Shaping an antibody Fv against a Zixibacteria monooxygenase

The target is an antibiotic biosynthesis monooxygenase from a candidate division Zixibacteria bacterium, possibly a single domain of it: MMIPIIIRHKVNDYTSWKTEFDAFAETRKSSGEKSYRILHPSTDPNDLVLLFEWESTEKAETFLRSPELKAAMERAGVAEEPQVEFFKQVDFGKV

The starting antibody Fv is: VH: EVQLQESGPSLVKPSQTLSLTCSVTGDTESVDGLSWIRKFPGNKLEYMGYISDEGLTDYHPSLKSRISITRDTSKNQHYLQLSSVTTEDTATYYCANELFNYWGEGTLVTVSA VL: DIVLTQSPATLSVTPGDSVSLSCRASQSRSQMFHWYQQKSHESPRLLIKYASESTSGIPSRFSGSGSGTDFTLSINSVETEDFGMYFCQQSRFYLVTFGGGTKLEIK

In silico complex, binder last:
Amino acid sequence: MMIPIIIRHKVNDYTSWKTEFDAFAETRKSSGEKSYRILHPSTDPNDLVLLFEWESTEKAETFLRSPELKAAMERAGVAEEPQVEFFKQVDFGKV
Amino acid sequence: EVQLQESGPSLVKPSQTLSLTCSVTGDTESVDGLSWIRKFPGNKLEYMGYISDEGLTDYHPSLKSRISITRDTSKNQHYLQLSSVTTEDTATYYCANELFNYWGEGTLVTVSA
Amino acid sequence: DIVLTQSPATLSVTPGDSVSLSCRASQSRSQMFHWYQQKSHESPRLLIKYASESTSGIPSRFSGSGSGTDFTLSINSVETEDFGMYFCQQSRFYLVTFGGGTKLEIK
């Protein structure tokens, strides 16, 4: 059963951040990530909203607390402490 | 099932280094990173820091200059060192896994002249 | 950075009473919020994870609720084995904070 997670933070430069985000992909996968989507407001391309699907809440908490993630965020130029929220999916549809 | 057990001296003199061992037995693969927590006489809990499965550490900022957490994976042991102790470091010390769902029994360490 | 304030500090009750223990966070939006029980001469035990999820082996009389900054642990019909300390705890990335605790004692 997958858990939707939203993470929001600003970055100093999207291109530099994305390079580091991609380099961290195997660590995220082994930590339980199943998918991601990256969004930003049309007015600010450095204000990132990350939509994740994660294997479980416990695996997500372990990953989010790790010093490895802290170091990766520092290298990637994350400009502020991320906001994190776990969700339950209550509906889904295609039109 | 996993067991965590703290060991070390129960009495330490001021200015000395407090040294504790956490031994992990049973289902050792159920223990990922390992944390140290202490409980002061007044029932206040303080997270001290942890060491990840890959050996990286993170420490509470108030302890960063005095604390060292290390491990020996061949022995399934983790170690806490806290230097320059004072009577304010008197507490029951626990080890626990990263998500705090497995705790050791705790060991009381008294810092006294 | 995040302070968890538990209230009341001490709660005196008769077995059979139903009670609520409060934990207030100084900043909102932590979903990684947990409750622990610690009886005399024992180590802490995880009761409720992620604000409202029960853990294996915990009696159904324990429940959790809340979001944002305000979280509650409820005990329906307190039993004599429930007396002891109760702590809330949050994680926000590498930041871990425990509350000051509530002592549940016999009246």

The site is a largely helical stretch of the target from T57 to M73, with a neighboring loop and strand from E81 to F86. It mixes acidic E58, E61, E68 and E81 with basic R65 and K70 and nonpolar L64, P67, L69 and V84. Numbering is sequential along each chain, and residues without a heavy-chain or light-chain label belong to the target. All structures and binding outcomes here are computer predictions, not measurements. Each variant is built on and compared with the reference, the best design so far.

Heavy-chain E98->D versus the starting reference gives the predicted advantage to the variant. Both versions of this CDR-H3 residue lie against T62 and make a backbone hydrogen bond to R65. Aspartate adds a hydrogen bond to T62, while light-chain Q31 loses touch with E85. The shorter side chain may simply fit better beside the helix. The variant becomes the reference.

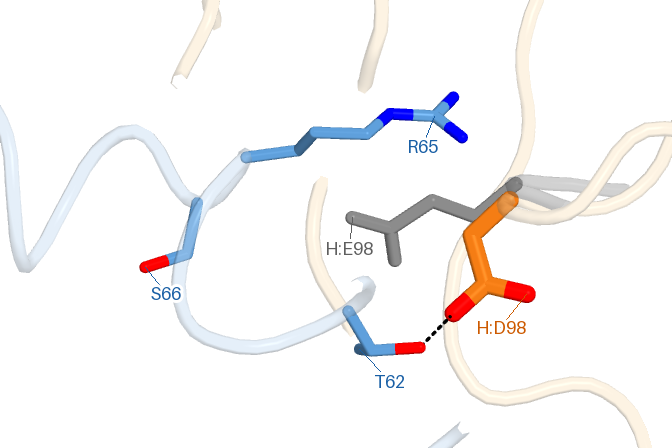
Heavy-chain E98->D beside T62, R65 and S66, with the old side chain gray, the new one orange and target residues blue. These views use one predicted model apiece and draw its polar contacts as dashes; only those that persist from model to model count as bonds in the text.

With light-chain F93->L, predicted binding is essentially unaffected. The CDR-L3 phenylalanine covers L64, L69, M73, P82 and V84, whereas leucine keeps only P82. The contacts do not explain why this costs so little. The reference stands.

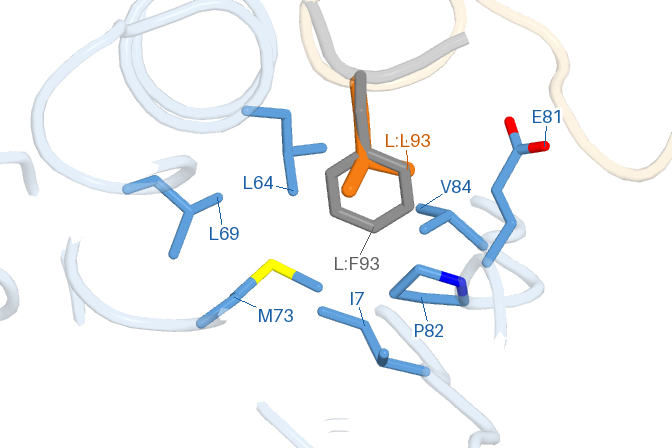
Light-chain F93->L among L64, L69, M73, P82 and V84.

The computed outcome for heavy-chain S52->V is a loss. In CDR-H2, serine rests on P67 and hydrogen-bonds to E68. Valine has no hydroxyl and only grazes them, and heavy-chain E54 now lies near the like-charged E68. The carboxylate probably needs a polar partner, and serine stays.

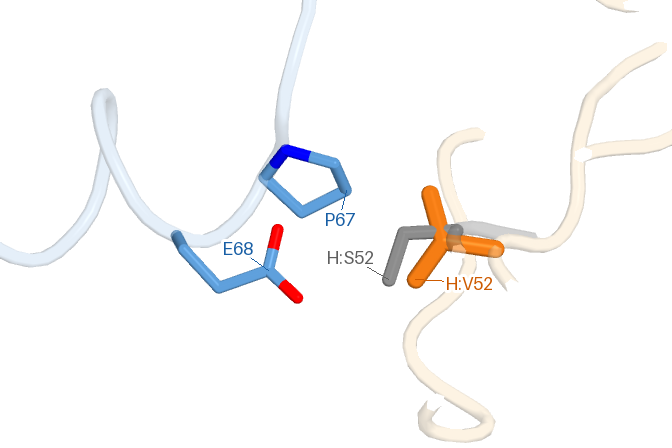
Heavy-chain S52->V next to P67 and E68.

Modelling places light-chain Y94->F level with the reference. Either ring lies against K70, so the hydroxyl of this CDR-L3 tyrosine appears dispensable. The mutation is not kept.

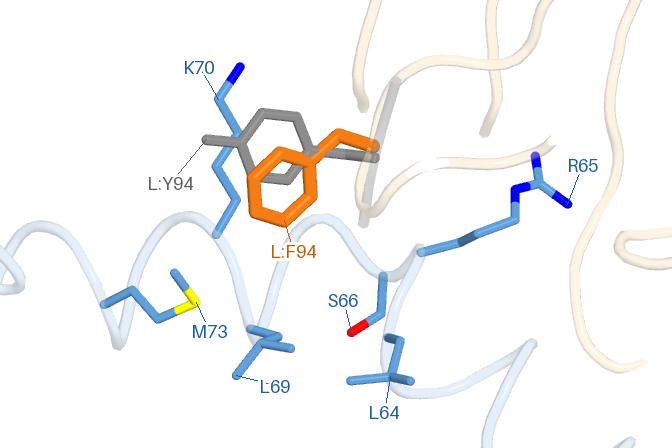
Light-chain Y94->F near R65, L69, K70 and M73.

Heavy-chain D98->A versus the reference is a predicted tie. Alanine gives up both the packing and the hydrogen bond with T62 but retains the backbone bond to R65. This suggests that aspartate's earlier gain owes more to its shortness than to its new hydrogen bond. Aspartate remains.

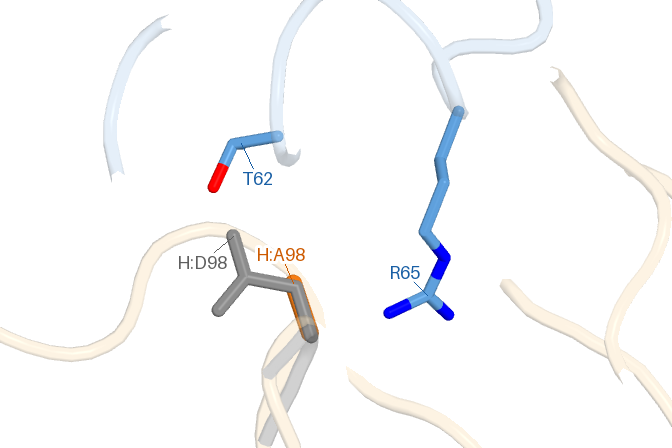
Heavy-chain D98->A beside T62 and R65.

When light-chain S91->A and Y94->K are combined, predicted binding suffers. Alanine still touches R65 but cannot make the CDR-L3 serine's hydrogen bond to E61. Lysine, like tyrosine, contacts K70, but brings a like charge to it. Either change could be responsible, and new contacts from light-chain R29 to the E81 and V84 backbone and from light-chain Y50 to F86 do not compensate. Both mutations are dropped.

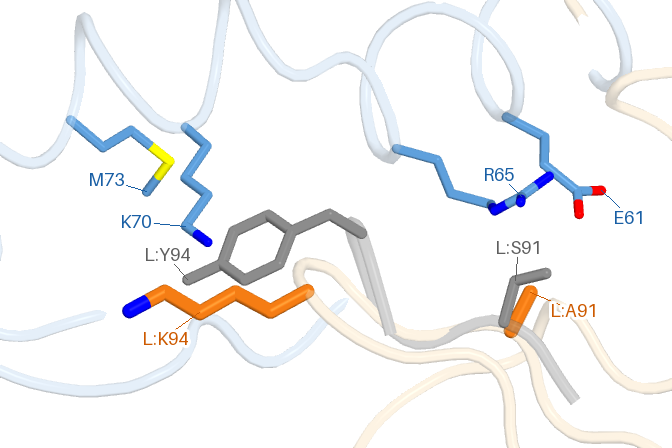
Light-chain S91->A and Y94->K with E61, R65, K70 and M73.

For light-chain Y50->V together with F93->L, the computed outcome is a large loss. The CDR-L2 tyrosine lies across T57, E58 and E61 and hydrogen-bonds to E61, while valine touches only F86. Leucine keeps just L64 and P82, and light-chain S91 lets go of E61 and R65. Since F93->L alone is neutral, removing the tyrosine is the likelier cause. Neither mutation is kept.

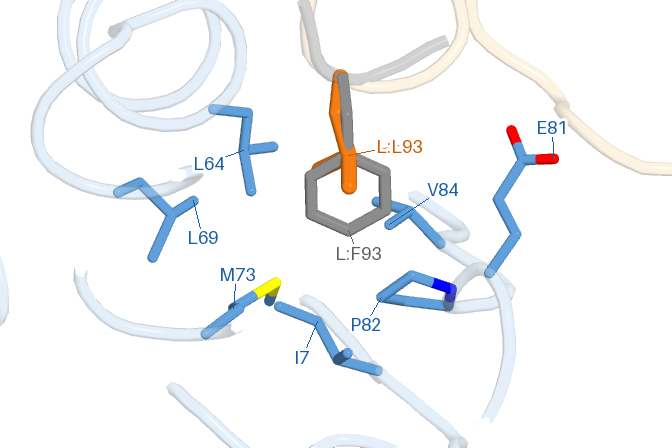
Light-chain F93->L near L64, L69, M73, P82 and V84.

The prediction puts heavy-chain L99->G below the reference. This CDR-H3 leucine packs against E58 and E61, whose side chains have nonpolar stems beneath their charged tips. Glycine merely brushes R65, and heavy-chain F100 loses its own R65 contact. Lost packing and a looser loop are plausible causes, and leucine stays.

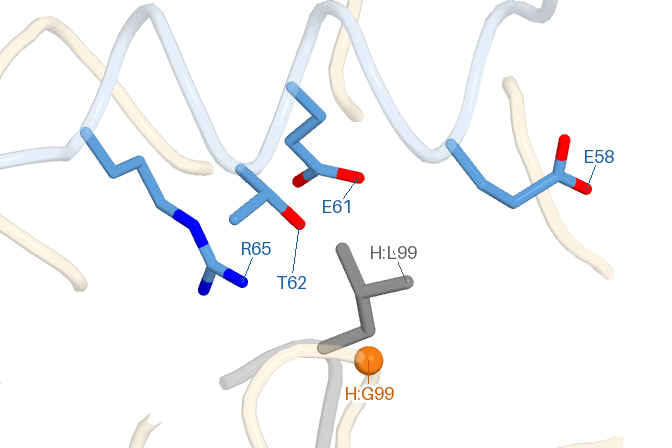
Heavy-chain L99->G beside E58, E61, T62 and R65.

Light-chain R92->K against the reference is a draw in predicted binding. Lysine reproduces the CDR-L3 arginine's packing and salt bridge with E81, so the two long cations seem interchangeable here. The reference is unchanged.

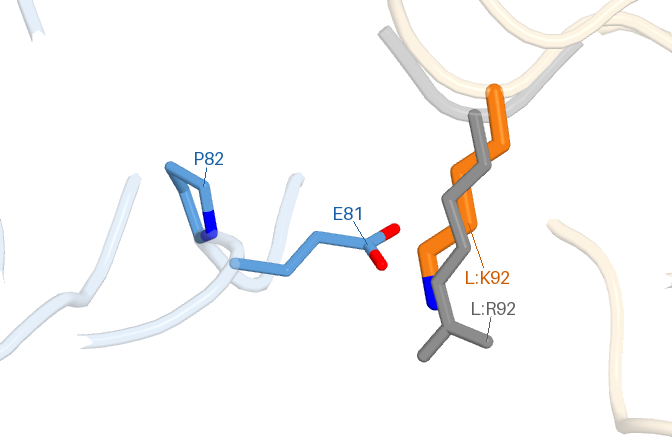
Light-chain R92->K near E81 and P82.

As for light-chain R29->K, modelled binding holds steady. In the reference this CDR-L1 arginine forms a salt bridge with E85, whereas lysine finds no lasting partner. That ion pair apparently contributes little, though arginine is retained.

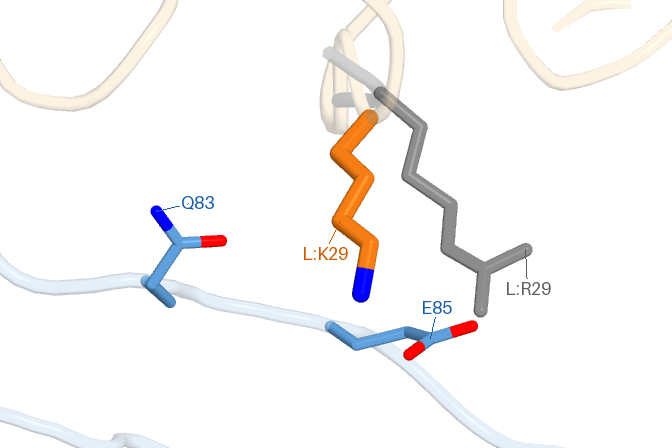
Light-chain R29->K near Q83 and E85.

The predicted result of light-chain S91->G with Y94->S is a loss. Glycine gives up E61 and R65, the new serine still touches K70, and light-chain R92 gains a hydrogen bond to the P82 backbone. Both double mutants that remove the light-chain S91 hydroxyl fare worse, which hints that its bond to E61 matters, but both also remove the ring at light-chain 94. The pair is discarded.

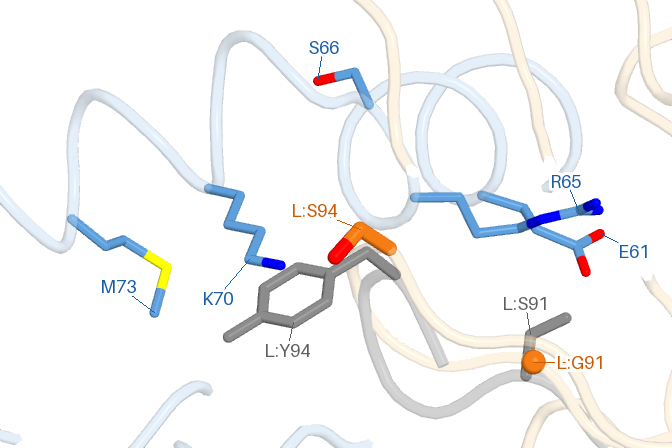
Light-chain S91->G and Y94->S with E61, R65, K70 and M73.

Modelling ranks light-chain R92->N above the reference. Asparagine abandons the salt bridge with E81 and only skims V84. Elsewhere, heavy-chain Y50 gains contact with R65 as light-chain S91 loses it, and light-chain E53 no longer sits close to the like-charged E58. A shorter, neutral residue may let the interface settle more favorably, although its own contacts do not explain the gain. This variant becomes the reference.

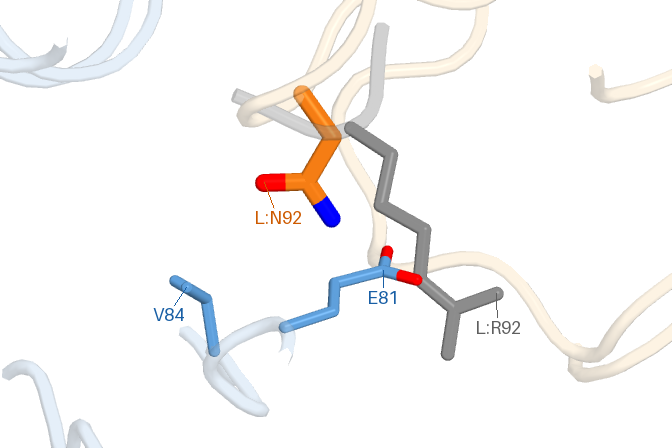
Light-chain R92->N near E81 and V84.

Light-chain Y94->W versus the new reference is a computed tie. The tyrosine now has no consistent target contact, while tryptophan reaches K70, M73, E81 and P82. Heavy-chain Y50 comes away from R65, perhaps offsetting the added surface. The reference stands.

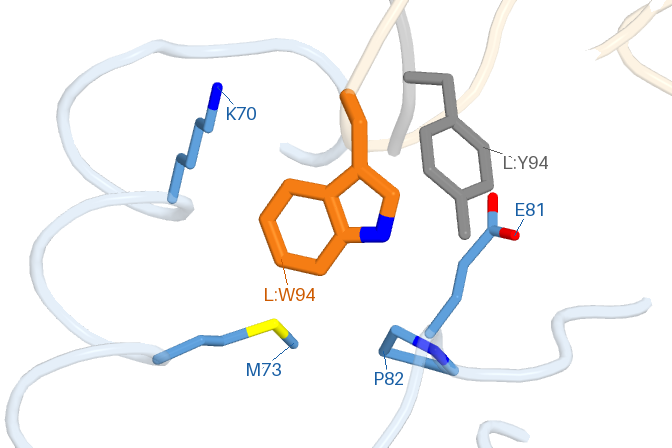
Light-chain Y94->W among K70, M73, E81 and P82.

With heavy-chain Y50->W and light-chain Y50->H together, predicted binding declines. In CDR-H2, tryptophan keeps the tyrosine's contacts with R65 and P67 and adds S66. In CDR-L2, histidine keeps T57, E58 and the hydrogen bond to E61, but no longer packs against E61. The smaller ring may cover too little, or the larger may fit poorly, and this variant cannot separate the two. Both tyrosines stay.

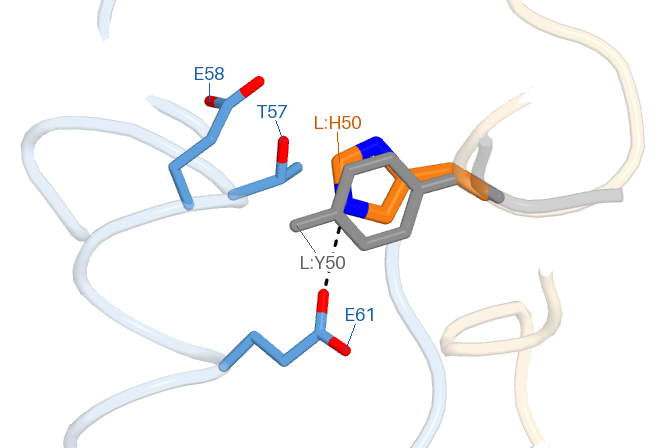
Light-chain Y50->H beside T57, E58 and E61.

The computed outcome for the reversion heavy-chain D98->E is a loss. Glutamate keeps the backbone bond to R65 but only rests against T62, without a hydrogen bond. R65 regains light-chain S91 but loses a hydrogen bond from heavy-chain Y47 and packing from heavy-chain Y50. Given that alanine is tolerated, the extra length is the likely problem. Aspartate is retained.

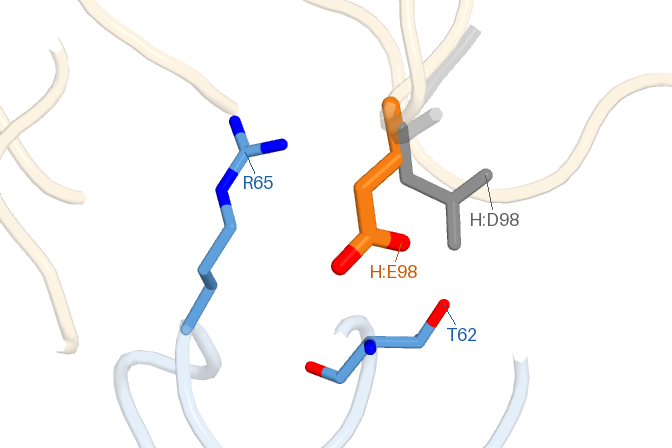
Heavy-chain D98->E beside T62 and R65.

The prediction sets light-chain Y94->H even with the reference. Histidine touches K70 where tyrosine has no stable contact, but that alone seems to be worth little. The mutation is not adopted.

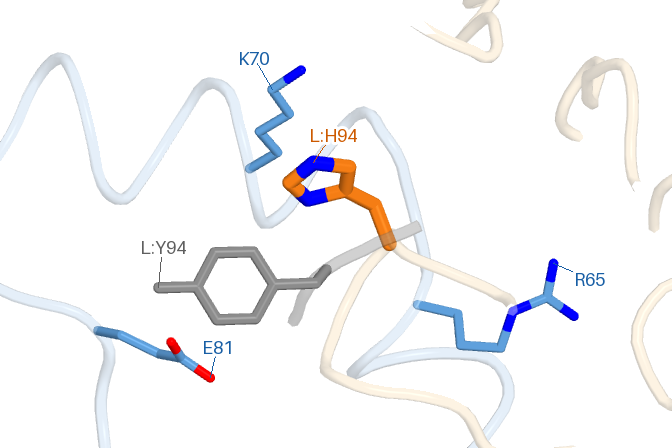
Light-chain Y94->H near R65, K70 and E81.

Light-chain M32->L with Y94->W, set against the reference, gives the predicted advantage to the variant. In CDR-L1, leucine keeps methionine's contacts with E61 and F86 but not L64. Tryptophan, replacing an unengaged tyrosine, packs against R65, L69, K70 and M73 and forms a backbone-to-backbone hydrogen bond with L64, while light-chain F93 gains E81. Tryptophan alone gives a tie and sits differently, so leucine may help it settle, but leucine is not tested alone. Both mutations are carried forward.

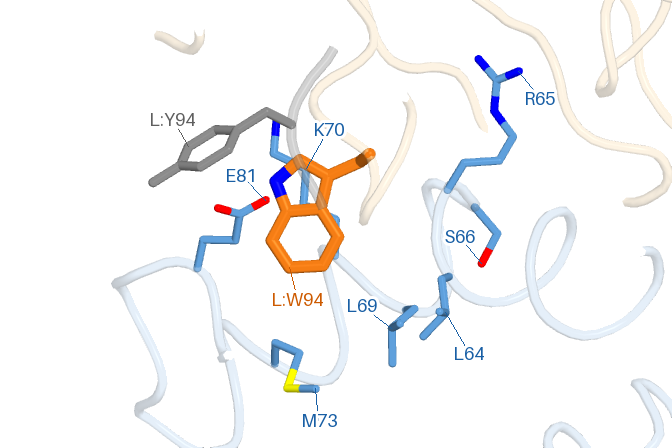
Light-chain Y94->W among L64, R65, L69, K70 and M73.

The best design overall carries heavy-chain E98->D and light-chain M32->L, R92->N and Y94->W. It has a confidently modelled interface and is predicted to bind far better than the starting Fv: VH: EVQLQESGPSLVKPSQTLSLTCSVTGDTESVDGLSWIRKFPGNKLEYMGYISDEGLTDYHPSLKSRISITRDTSKNQHYLQLSSVTTEDTATYYCANDLFNYWGEGTLVTVSA VL: DIVLTQSPATLSVTPGDSVSLSCRASQSRSQLFHWYQQKSHESPRLLIKYASESTSGIPSRFSGSGSGTDFTLSINSVETEDFGMYFCQQSNFWLVTFGGGTKLEIK

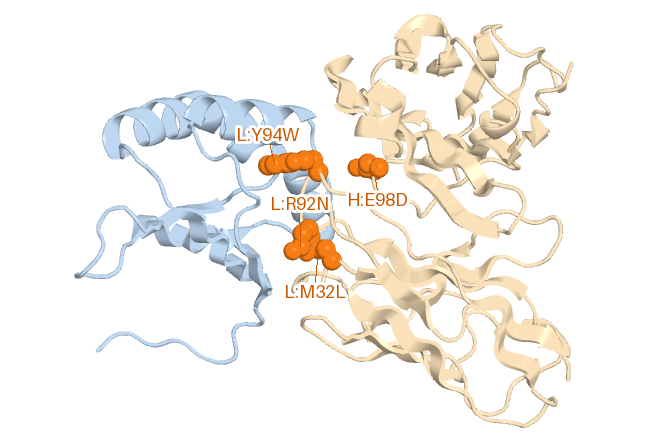
The whole final complex, with the target pale blue, the Fv pale orange and side chains that differ from the start as orange spheres.

The predictions favor a binder that combines hydrogen bonding and packing at the target's acidic residues. E61 is central, accepting hydrogen bonds from light-chain H34, Y50 and S91 while heavy-chain L99 packs against it and E58. The preferred residues are tyrosine at light-chain 50, a nonpolar side chain such as leucine at heavy-chain 99, and a small hydroxyl at heavy-chain 52 for E68 and probably at light-chain 91. Heavy-chain 98 does best with a short residue, aspartate or alanine, whose backbone meets R65.

Around L64, L69 and M73, the models favor light-chain W94 paired with L32, and accept phenylalanine or leucine at light-chain 93. At light-chain 92 they prefer short, neutral asparagine to a long cation, even at the price of a salt bridge. The salt bridges from heavy-chain D58 to K70 and light-chain K49 to E58 are present in both the starting and best designs, but are untested. The changes to avoid are those that strip hydrogen bonds or packing from E61 and E68, or that lengthen heavy-chain 98 to glutamate.